# Antibody swaps against tubulin-specific chaperone A

Target, tubulin-specific chaperone A from Rhabditomorpha: MDPAALKQVKIQTSVVKRIMKEHACYTKEVEKELQKIEKMKSEARNEDDEYAIKKAEQVLQETRLMISDTARRCVRATEELRKLIKDCSLEECQELTEAKAQVEAASAALSS

Starting antibody Fv, with each chain numbered sequentially: VH: EVQLVESGGGLVQPGGSLRLSCAASGYTFSDYWIHWVRQAPGKGLEWIGGIDPEFGITIFSPKFKGRFTISADTSKNTAYLQMNSLRAEDTAVYYCARLQVLPGFDYWGQGTLVTVSS VL: DIQMTQSPSSLSASVGDRVTITCRASSSIGLKYLHWYQQKPGKAPKLLIYSAILLQSGVPSRFSGSRSGTDFTLTISSLQPEDFATYYCQQSYNGITFGQGTKVEIK

A model of the two together, with the target as the first chain:
Amino acid sequence: MDPAALKQVKIQTSVVKRIMKEHACYTKEVEKELQKIEKMKSEARNEDDEYAIKKAEQVLQETRLMISDTARRCVRATEELRKLIKDCSLEECQELTEAKAQVEAASAALSS
Amino acid sequence: EVQLVESGGGLVQPGGSLRLSCAASGYTFSDYWIHWVRQAPGKGLEWIGGIDPEFGITIFSPKFKGRFTISADTSKNTAYLQMNSLRAEDTAVYYCARLQVLPGFDYWGQGTLVTVSS
Amino acid sequence: DIQMTQSPSSLSASVGDRVTITCRASSSIGLKYLHWYQQKPGKAPKLLIYSAILLQSGVPSRFSGSRSGTDFTLTISSLQPEDFATYYCQQSYNGITFGQGTKVEIK
């Protein structure tokens, strides 16, 4: 087992996990922002309220862009992890098993 | 109720070390970053760094990298700021604050005072 | 590196005045990356506005945020005595940076 290669695999696995966590957080944030906007629409009475809704929709659009951005970053980070797995002659171990599982989890989440 | 409580501040001589604690309660500790922000007397807020407790990943302001380290113990819901080679200019109130990803630092501790003095 | 230039450094105003505080980013950043905090003497900062324009729960409606290009603005439409505080903007687009603060004093 090459200690340097194993360290790189562990680090890159954590990077993929972190980006996936960010992606999931933005997805949940979109749900919250939609609920807020629906409540604002149901209570709107004047032009000031309509302007506030428009601003909230701008924020929602930016949150959706963050989902796309984290998806692209995740694709790149997962490709780096695949390269690390392929380029090292690691024997089967927990770290390699976890890295391969993370590649599969990231690929599945981003395909939907 | 979400609470963050700092502890470990006090008087320390120049060149000394001190470890601050940030005890978190009322939420799932690993879902949020914990960041450290300090404020020297009469000055503004200065970001030090933060940790994602789930993965142990840290980020630092370039100013503090090397002298300060950040760690977390998820079994105790606590983050730590280890400060080494302290100088007089490190005298400040030290806050911890949580951050999910974007909505800003929504909860802060009350702060702990560190005084570096001969 | 993103620099945040906050202005003015301090101001004095009367109860009822409209107060405007500006934070300029050195390059374009999205709404989601800019936040505003209020800090009263001896207290921790309190989040007022997140994502540049959204009020945090429990924050009075006299507070509002806006963006024009690289300029982000915090407005207090009718200043109240409890609004005596120092206000900070904060970006998280590249690292984390606070503006230097604006001290608001009530005449």

Every structure and change in binding described here is a computed prediction, not a measurement.

## Heavy F55N/P103L and light L54I

Should heavy F55N/P103L with light L54I go into the affinity-maturation round?

Prediction: No; the combination seems to undermine binding. In the starting design, heavy Phe55 rests against target Lys17, Arg18 and Lys21, heavy Pro103 grazes target Glu29, and light Leu54 meets target Val59. The variant cannot be placed reliably, so no single swap can be blamed. The starting design remains the parent sequence.

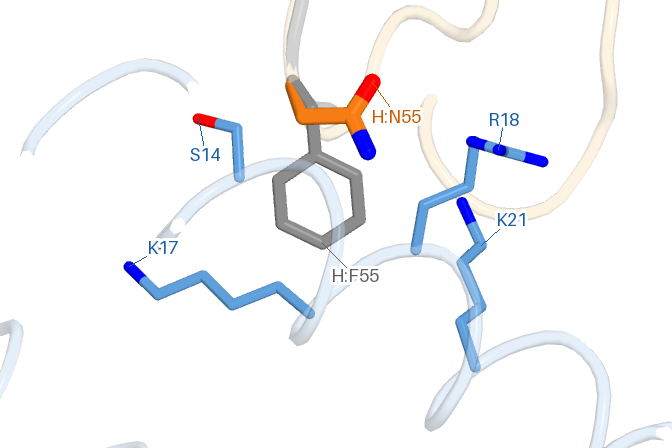
Heavy F55N overlaid on the parent pose, with the old side chain gray, the new one orange, and target Ser14, Lys17, Arg18 and Lys21 blue. Throughout, dashed lines are the polar contacts of just the one model drawn; the discussion ignores those that don't recur across predictions.

## Heavy D52W/Q100L and light Y50V

Is binding preserved with heavy D52W/Q100L and light Y50V?

Prediction: No, it's reduced. Heavy Asp52's salt bridge to target Lys21 is removed, while heavy Gln100 and light Tyr50 originally only brush target Cys25 and Lys36, respectively. Without a dependable pose, the cause stays open. The parent sequence stands.

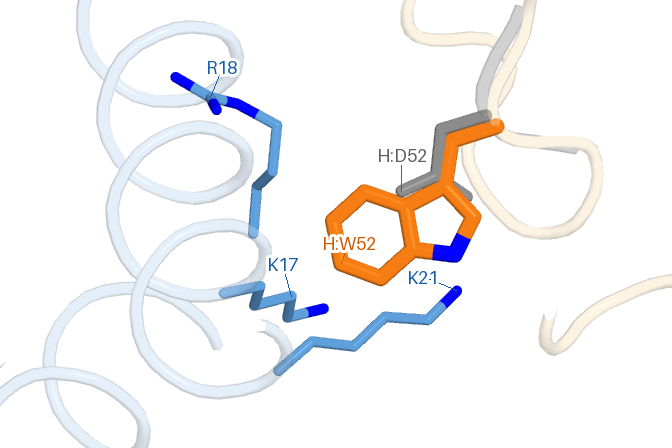
Heavy D52W overlaid on the parent pose, beside target Lys17, Arg18 and Lys21.

## Heavy I57T

How's binding affected by heavy I57T?

Prediction: Negatively. Heavy Ile57, in CDR-H2, lies against target Ser14 and Arg18. Smaller, more polar threonine may cover that surface less well, though its placement is uncertain. The swap is dropped.

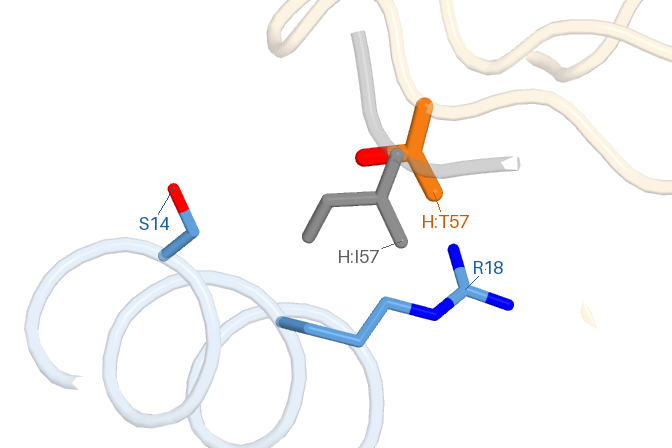
Heavy I57T near target Ser14 and Arg18.

## Heavy D52Q/E54Y/I57S

Does heavy D52Q/E54Y/I57S bind less or more avidly than the parent sequence?

Prediction: Less avidly. Heavy Asp52 and Glu54 both form salt bridges to target Lys21. Removing both charges while shrinking heavy Ile57 plausibly loosens CDR-H2, but no reliable structure confirms this. None is kept.

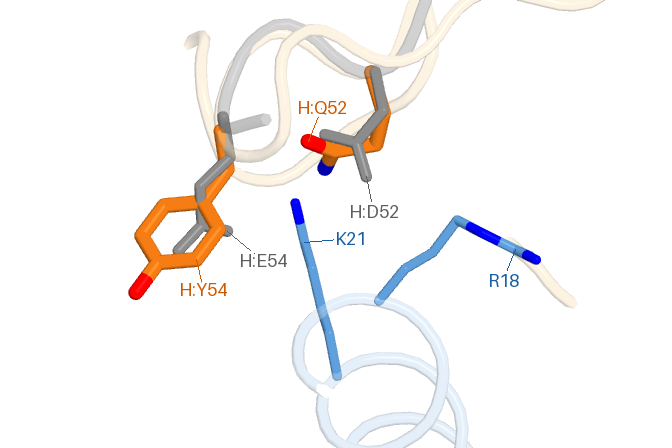
Heavy D52Q/E54Y overlaid on the parent pose, beside target Arg18 and Lys21.

## Heavy I57K

Should heavy I57K go into the affinity-maturation round?

Prediction: No; it seems to weaken binding. The pose is unresolved, but lysine could repel target Arg18. Since threonine also fares worse, losing a nonpolar contact is the likelier shared explanation. Isoleucine stays.

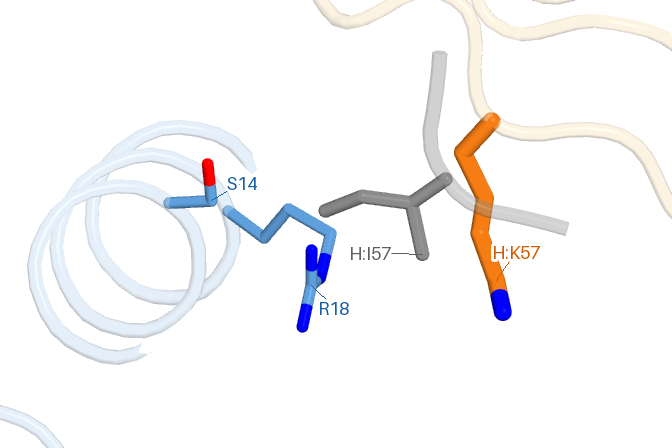
Heavy I57K near target Ser14 and Arg18.

## Light K32L

Is binding to the target preserved in the light K32L variant?

Prediction: Preserved and greatly improved. Light Lys32, in CDR-L1, forms salt bridges to target Glu29 and Glu33, hydrogen-bonds to target Thr63 and Glu62, and touches target Val59. Leucine simply leans on target Glu62. Elsewhere, light Leu31 reaches target Gln58, light Tyr33 hydrogen-bonds to target Tyr26, and light Leu54 meets target Lys55.

Burying the lysine may cost more than its salt bridges repay, and leucine may let its neighbors settle closer. This variant becomes the parent sequence.

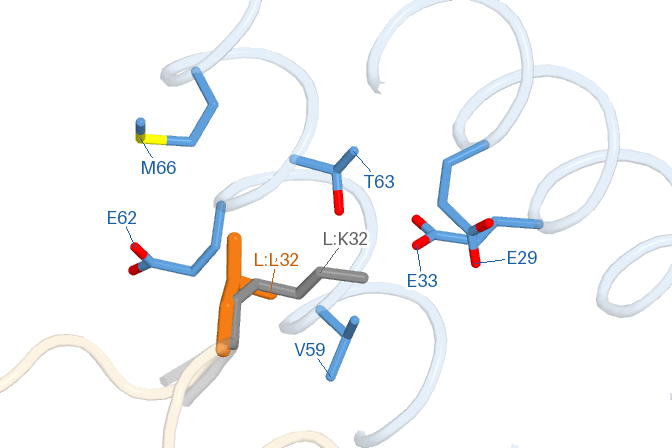
Light K32L among target Glu29, Glu33, Val59, Glu62, Thr63 and Met66.

## Light L54F

How's binding affected by light L54F?

Prediction: Negatively. In CDR-L2, phenylalanine keeps leucine's contacts with target Ala56 and Val59 but trades target Lys55 for Lys36. Despite gains elsewhere, light Ser51 leaves target Val59 and heavy Glu54 fits less closely against target Lys21. The larger ring may shift the fit in this background. Leucine stays.

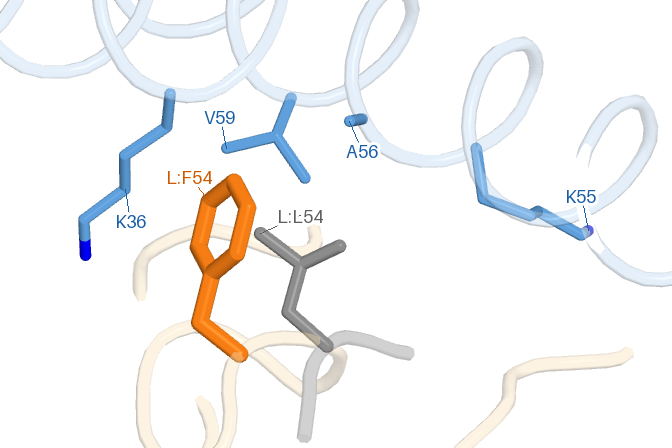
Light L54F near target Lys36, Lys55, Ala56 and Val59.

## Heavy D52Y and light L31V

Does the variant with heavy D52Y and light L31V bind less or more avidly than the parent sequence?

Prediction: Far less avidly. It gives up heavy Asp52's salt bridge to target Lys21 and shortens light Leu31, which touches target Gln58 and Glu62. Either could matter, and no trustworthy pose separates them. Both are discarded.

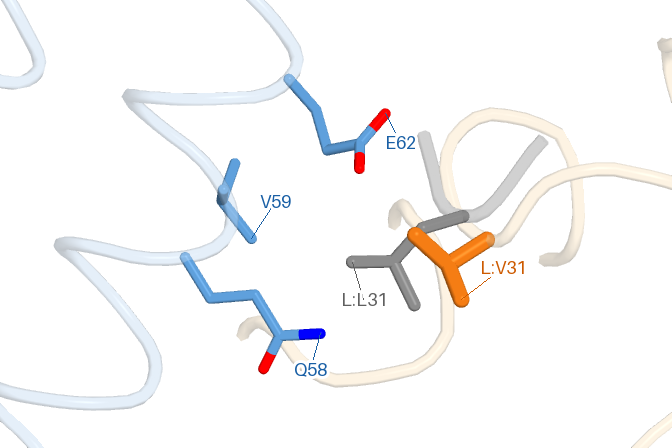
Light L31V overlaid on the parent pose, beside target Gln58, Val59 and Glu62.

## Heavy F55Q

Should heavy F55Q go into the affinity-maturation round?

Prediction: Optional; binding seems about the same. Phenylalanine spans target Lys17, Arg18 and Lys21, whereas glutamine touches only Lys17 and hydrogen-bonds to its backbone. That bond may offset the lost ring contacts. The parent sequence keeps phenylalanine.

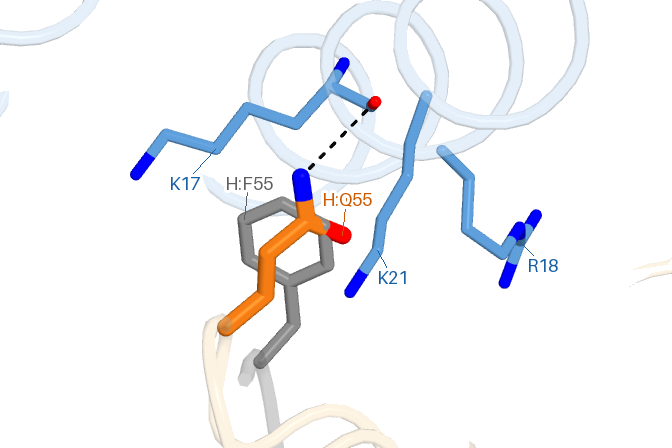
Heavy F55Q near target Lys17, Arg18 and Lys21.

## Heavy W33Q/E54R

Is binding preserved in the heavy W33Q/E54R variant?

Prediction: No, it's sharply reduced. Arginine puts a positive charge where heavy Glu54 pairs with target Lys21, suggesting repulsion. Heavy Trp33 has no lasting target contact in the parent sequence but might support the loops. The variant's pose is uncertain, and neither swap is kept.

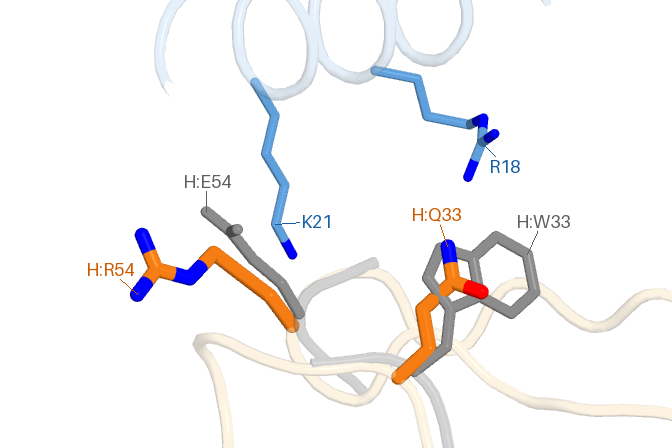
Heavy W33Q/E54R overlaid on the parent pose, beside target Arg18 and Lys21.

## Heavy D52W and light G30L

How's binding affected by heavy D52W with light G30L?

Prediction: Positively. Heavy Trp52 exchanges a salt bridge for broad contact with target Arg18, Lys21 and Glu22, while heavy Asp31 gains a bridge to that lysine. Light Leu30 reaches target Glu62, where glycine makes no stable contact. Hydrogen bonds from heavy Ser30 and light Tyr33 are lost.

Heavy D52W fares worse earlier in different company, so its value may depend on context, and neither swap earns sole credit. Both join the parent sequence.

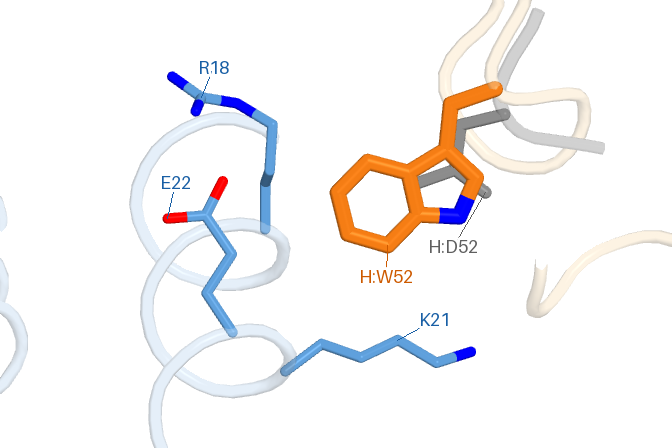
Heavy D52W near target Arg18, Lys21 and Glu22.

## Heavy I57V/T58I and light Y93S

Does the variant with heavy I57V/T58I and light Y93S bind less or more avidly than the parent sequence?

Prediction: More avidly. Heavy position 57 stays nonpolar and only skims target Arg18, and the other two positions make no consistent contact before or after. Direct contacts therefore don't explain the gain. It may be indirect: light Tyr33 regains its hydrogen bond to target Tyr26, and light Arg67 forms a salt bridge to target Glu62. All three carry forward.

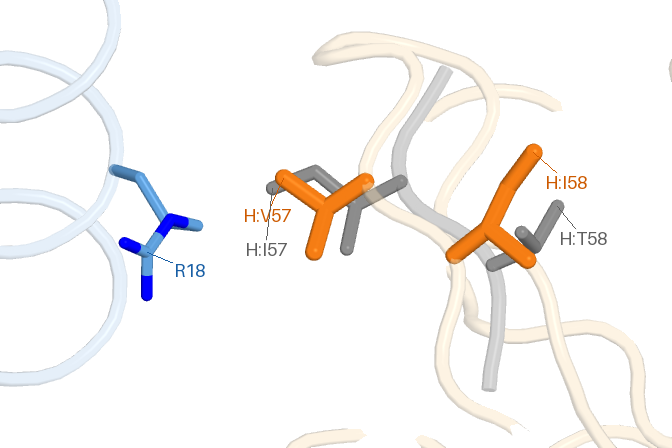
Heavy I57V/T58I with target Arg18.

## Heavy L102R and light L30K/L31I

Should heavy L102R with light L30K/L31I go into the affinity-maturation round?

Prediction: No; the set seems to undermine binding severely. Heavy Leu102, in CDR-H3, sits against target Tyr26 and Glu29, while the two light leucines together cover target Gln58, Val59 and Glu62. Added charge or altered branching may spoil that fit despite the nearby glutamates, though no reliable pose emerges. The leucines stay.

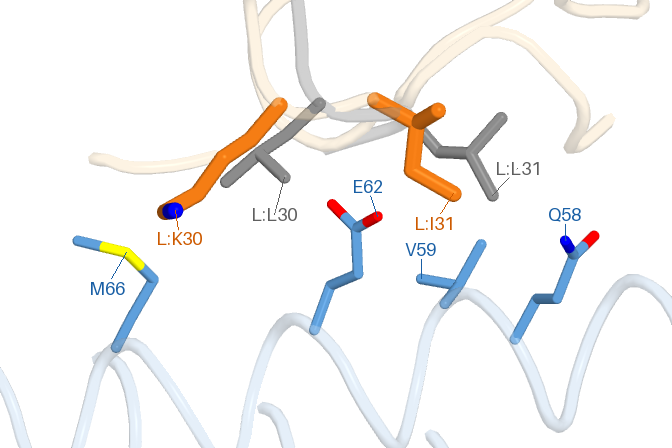
Light L30K/L31I near target Gln58, Val59, Glu62 and Met66.

## Light L54V

Is binding preserved in the light L54V variant?

Prediction: No, it's reduced. Light Leu54 now touches target Glu33, Lys36 and Ala56, of which valine reaches only Lys36. Light Arg67 also loses its salt bridge. Valine appears too short and is not adopted.

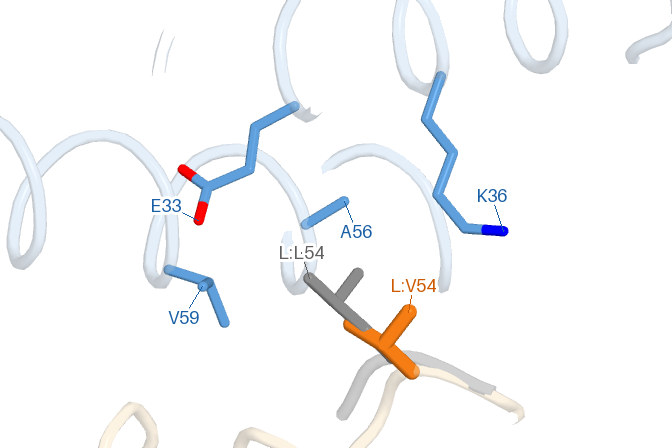
Light L54V near target Glu33, Lys36, Ala56 and Val59.

## Light Y33G/L54F/N94G

How's binding affected by light Y33G/L54F/N94G?

Prediction: Positively. Light Phe54 keeps leucine's contacts and adds target Ile37 and Val59. Light Gly33 forfeits the hydrogen bond to target Tyr26, and light position 94 remains without a stable contact. Heavy Phe55 regains target Lys21, light Arg67 trades its salt bridge for a backbone hydrogen bond with target Tyr51, and light Gly65 releases target Lys55.

Because light L54F alone does worse earlier, the glycines or intervening swaps may help accommodate the ring. All three are kept.

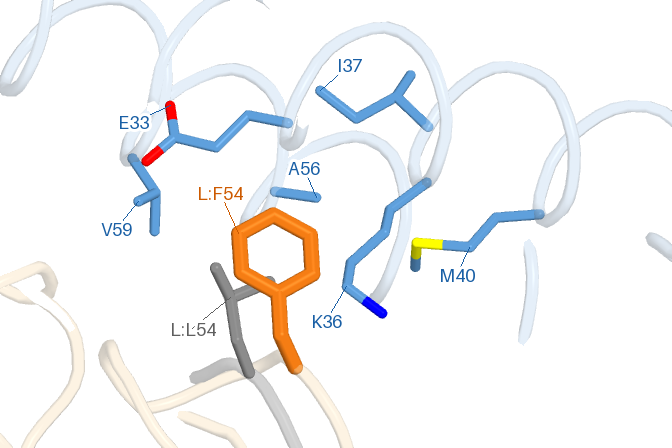
Light L54F among target Glu33, Lys36, Ile37, Met40, Ala56 and Val59.

## What the predictions favor

The best design, predicted to bind far better than the start, carries heavy D52W/I57V/T58I and light G30L/K32L/Y33G/L54F/Y93S/N94G.

Its sequence: VH: EVQLVESGGGLVQPGGSLRLSCAASGYTFSDYWIHWVRQAPGKGLEWIGGIWPEFGVIIFSPKFKGRFTISADTSKNTAYLQMNSLRAEDTAVYYCARLQVLPGFDYWGQGTLVTVSS VL: DIQMTQSPSSLSASVGDRVTITCRASSSILLLGLHWYQQKPGKAPKLLIYSAIFLQSGVPSRFSGSRSGTDFTLTISSLQPEDFATYYCQQSSGGITFGQGTKVEIK

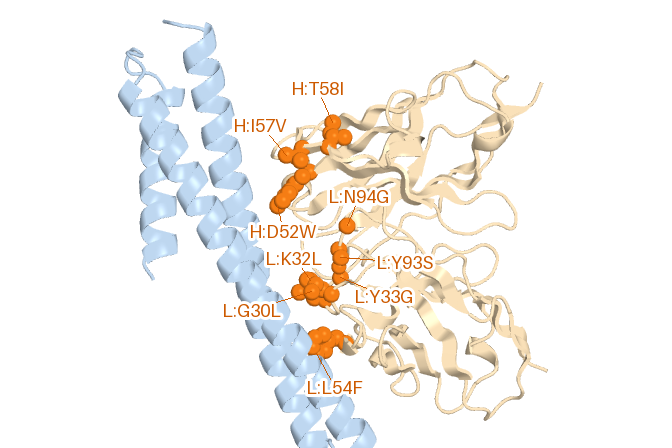
The final complex, with the target pale blue, the binder pale orange and changed side chains as orange spheres.

On the light chain, the predictions favor leucines at 30, 31 and 32 against target Gln58, Val59 and Glu62, with K32L the only gain traced to a single swap. Light 54 suits a sizable nonpolar side chain near target Lys36 and Ala56: leucine or, in the final background, phenylalanine.

On the heavy chain, they favor acidic Asp31 and Glu54 around target Lys21, with Trp52 alongside in this combination. Nonpolar heavy Val101 and Leu102 cover target Tyr26. Heavy 57 suits isoleucine or valine, and heavy 55 accepts phenylalanine or glutamine.

The predictions argue against threonine or lysine at heavy 57 and valine at light 54. Combined swaps also caution against positive charge at heavy 54, heavy 102 or light 30. Even beside this target's glutamates, a nonpolar fit can be predicted to outperform a salt bridge.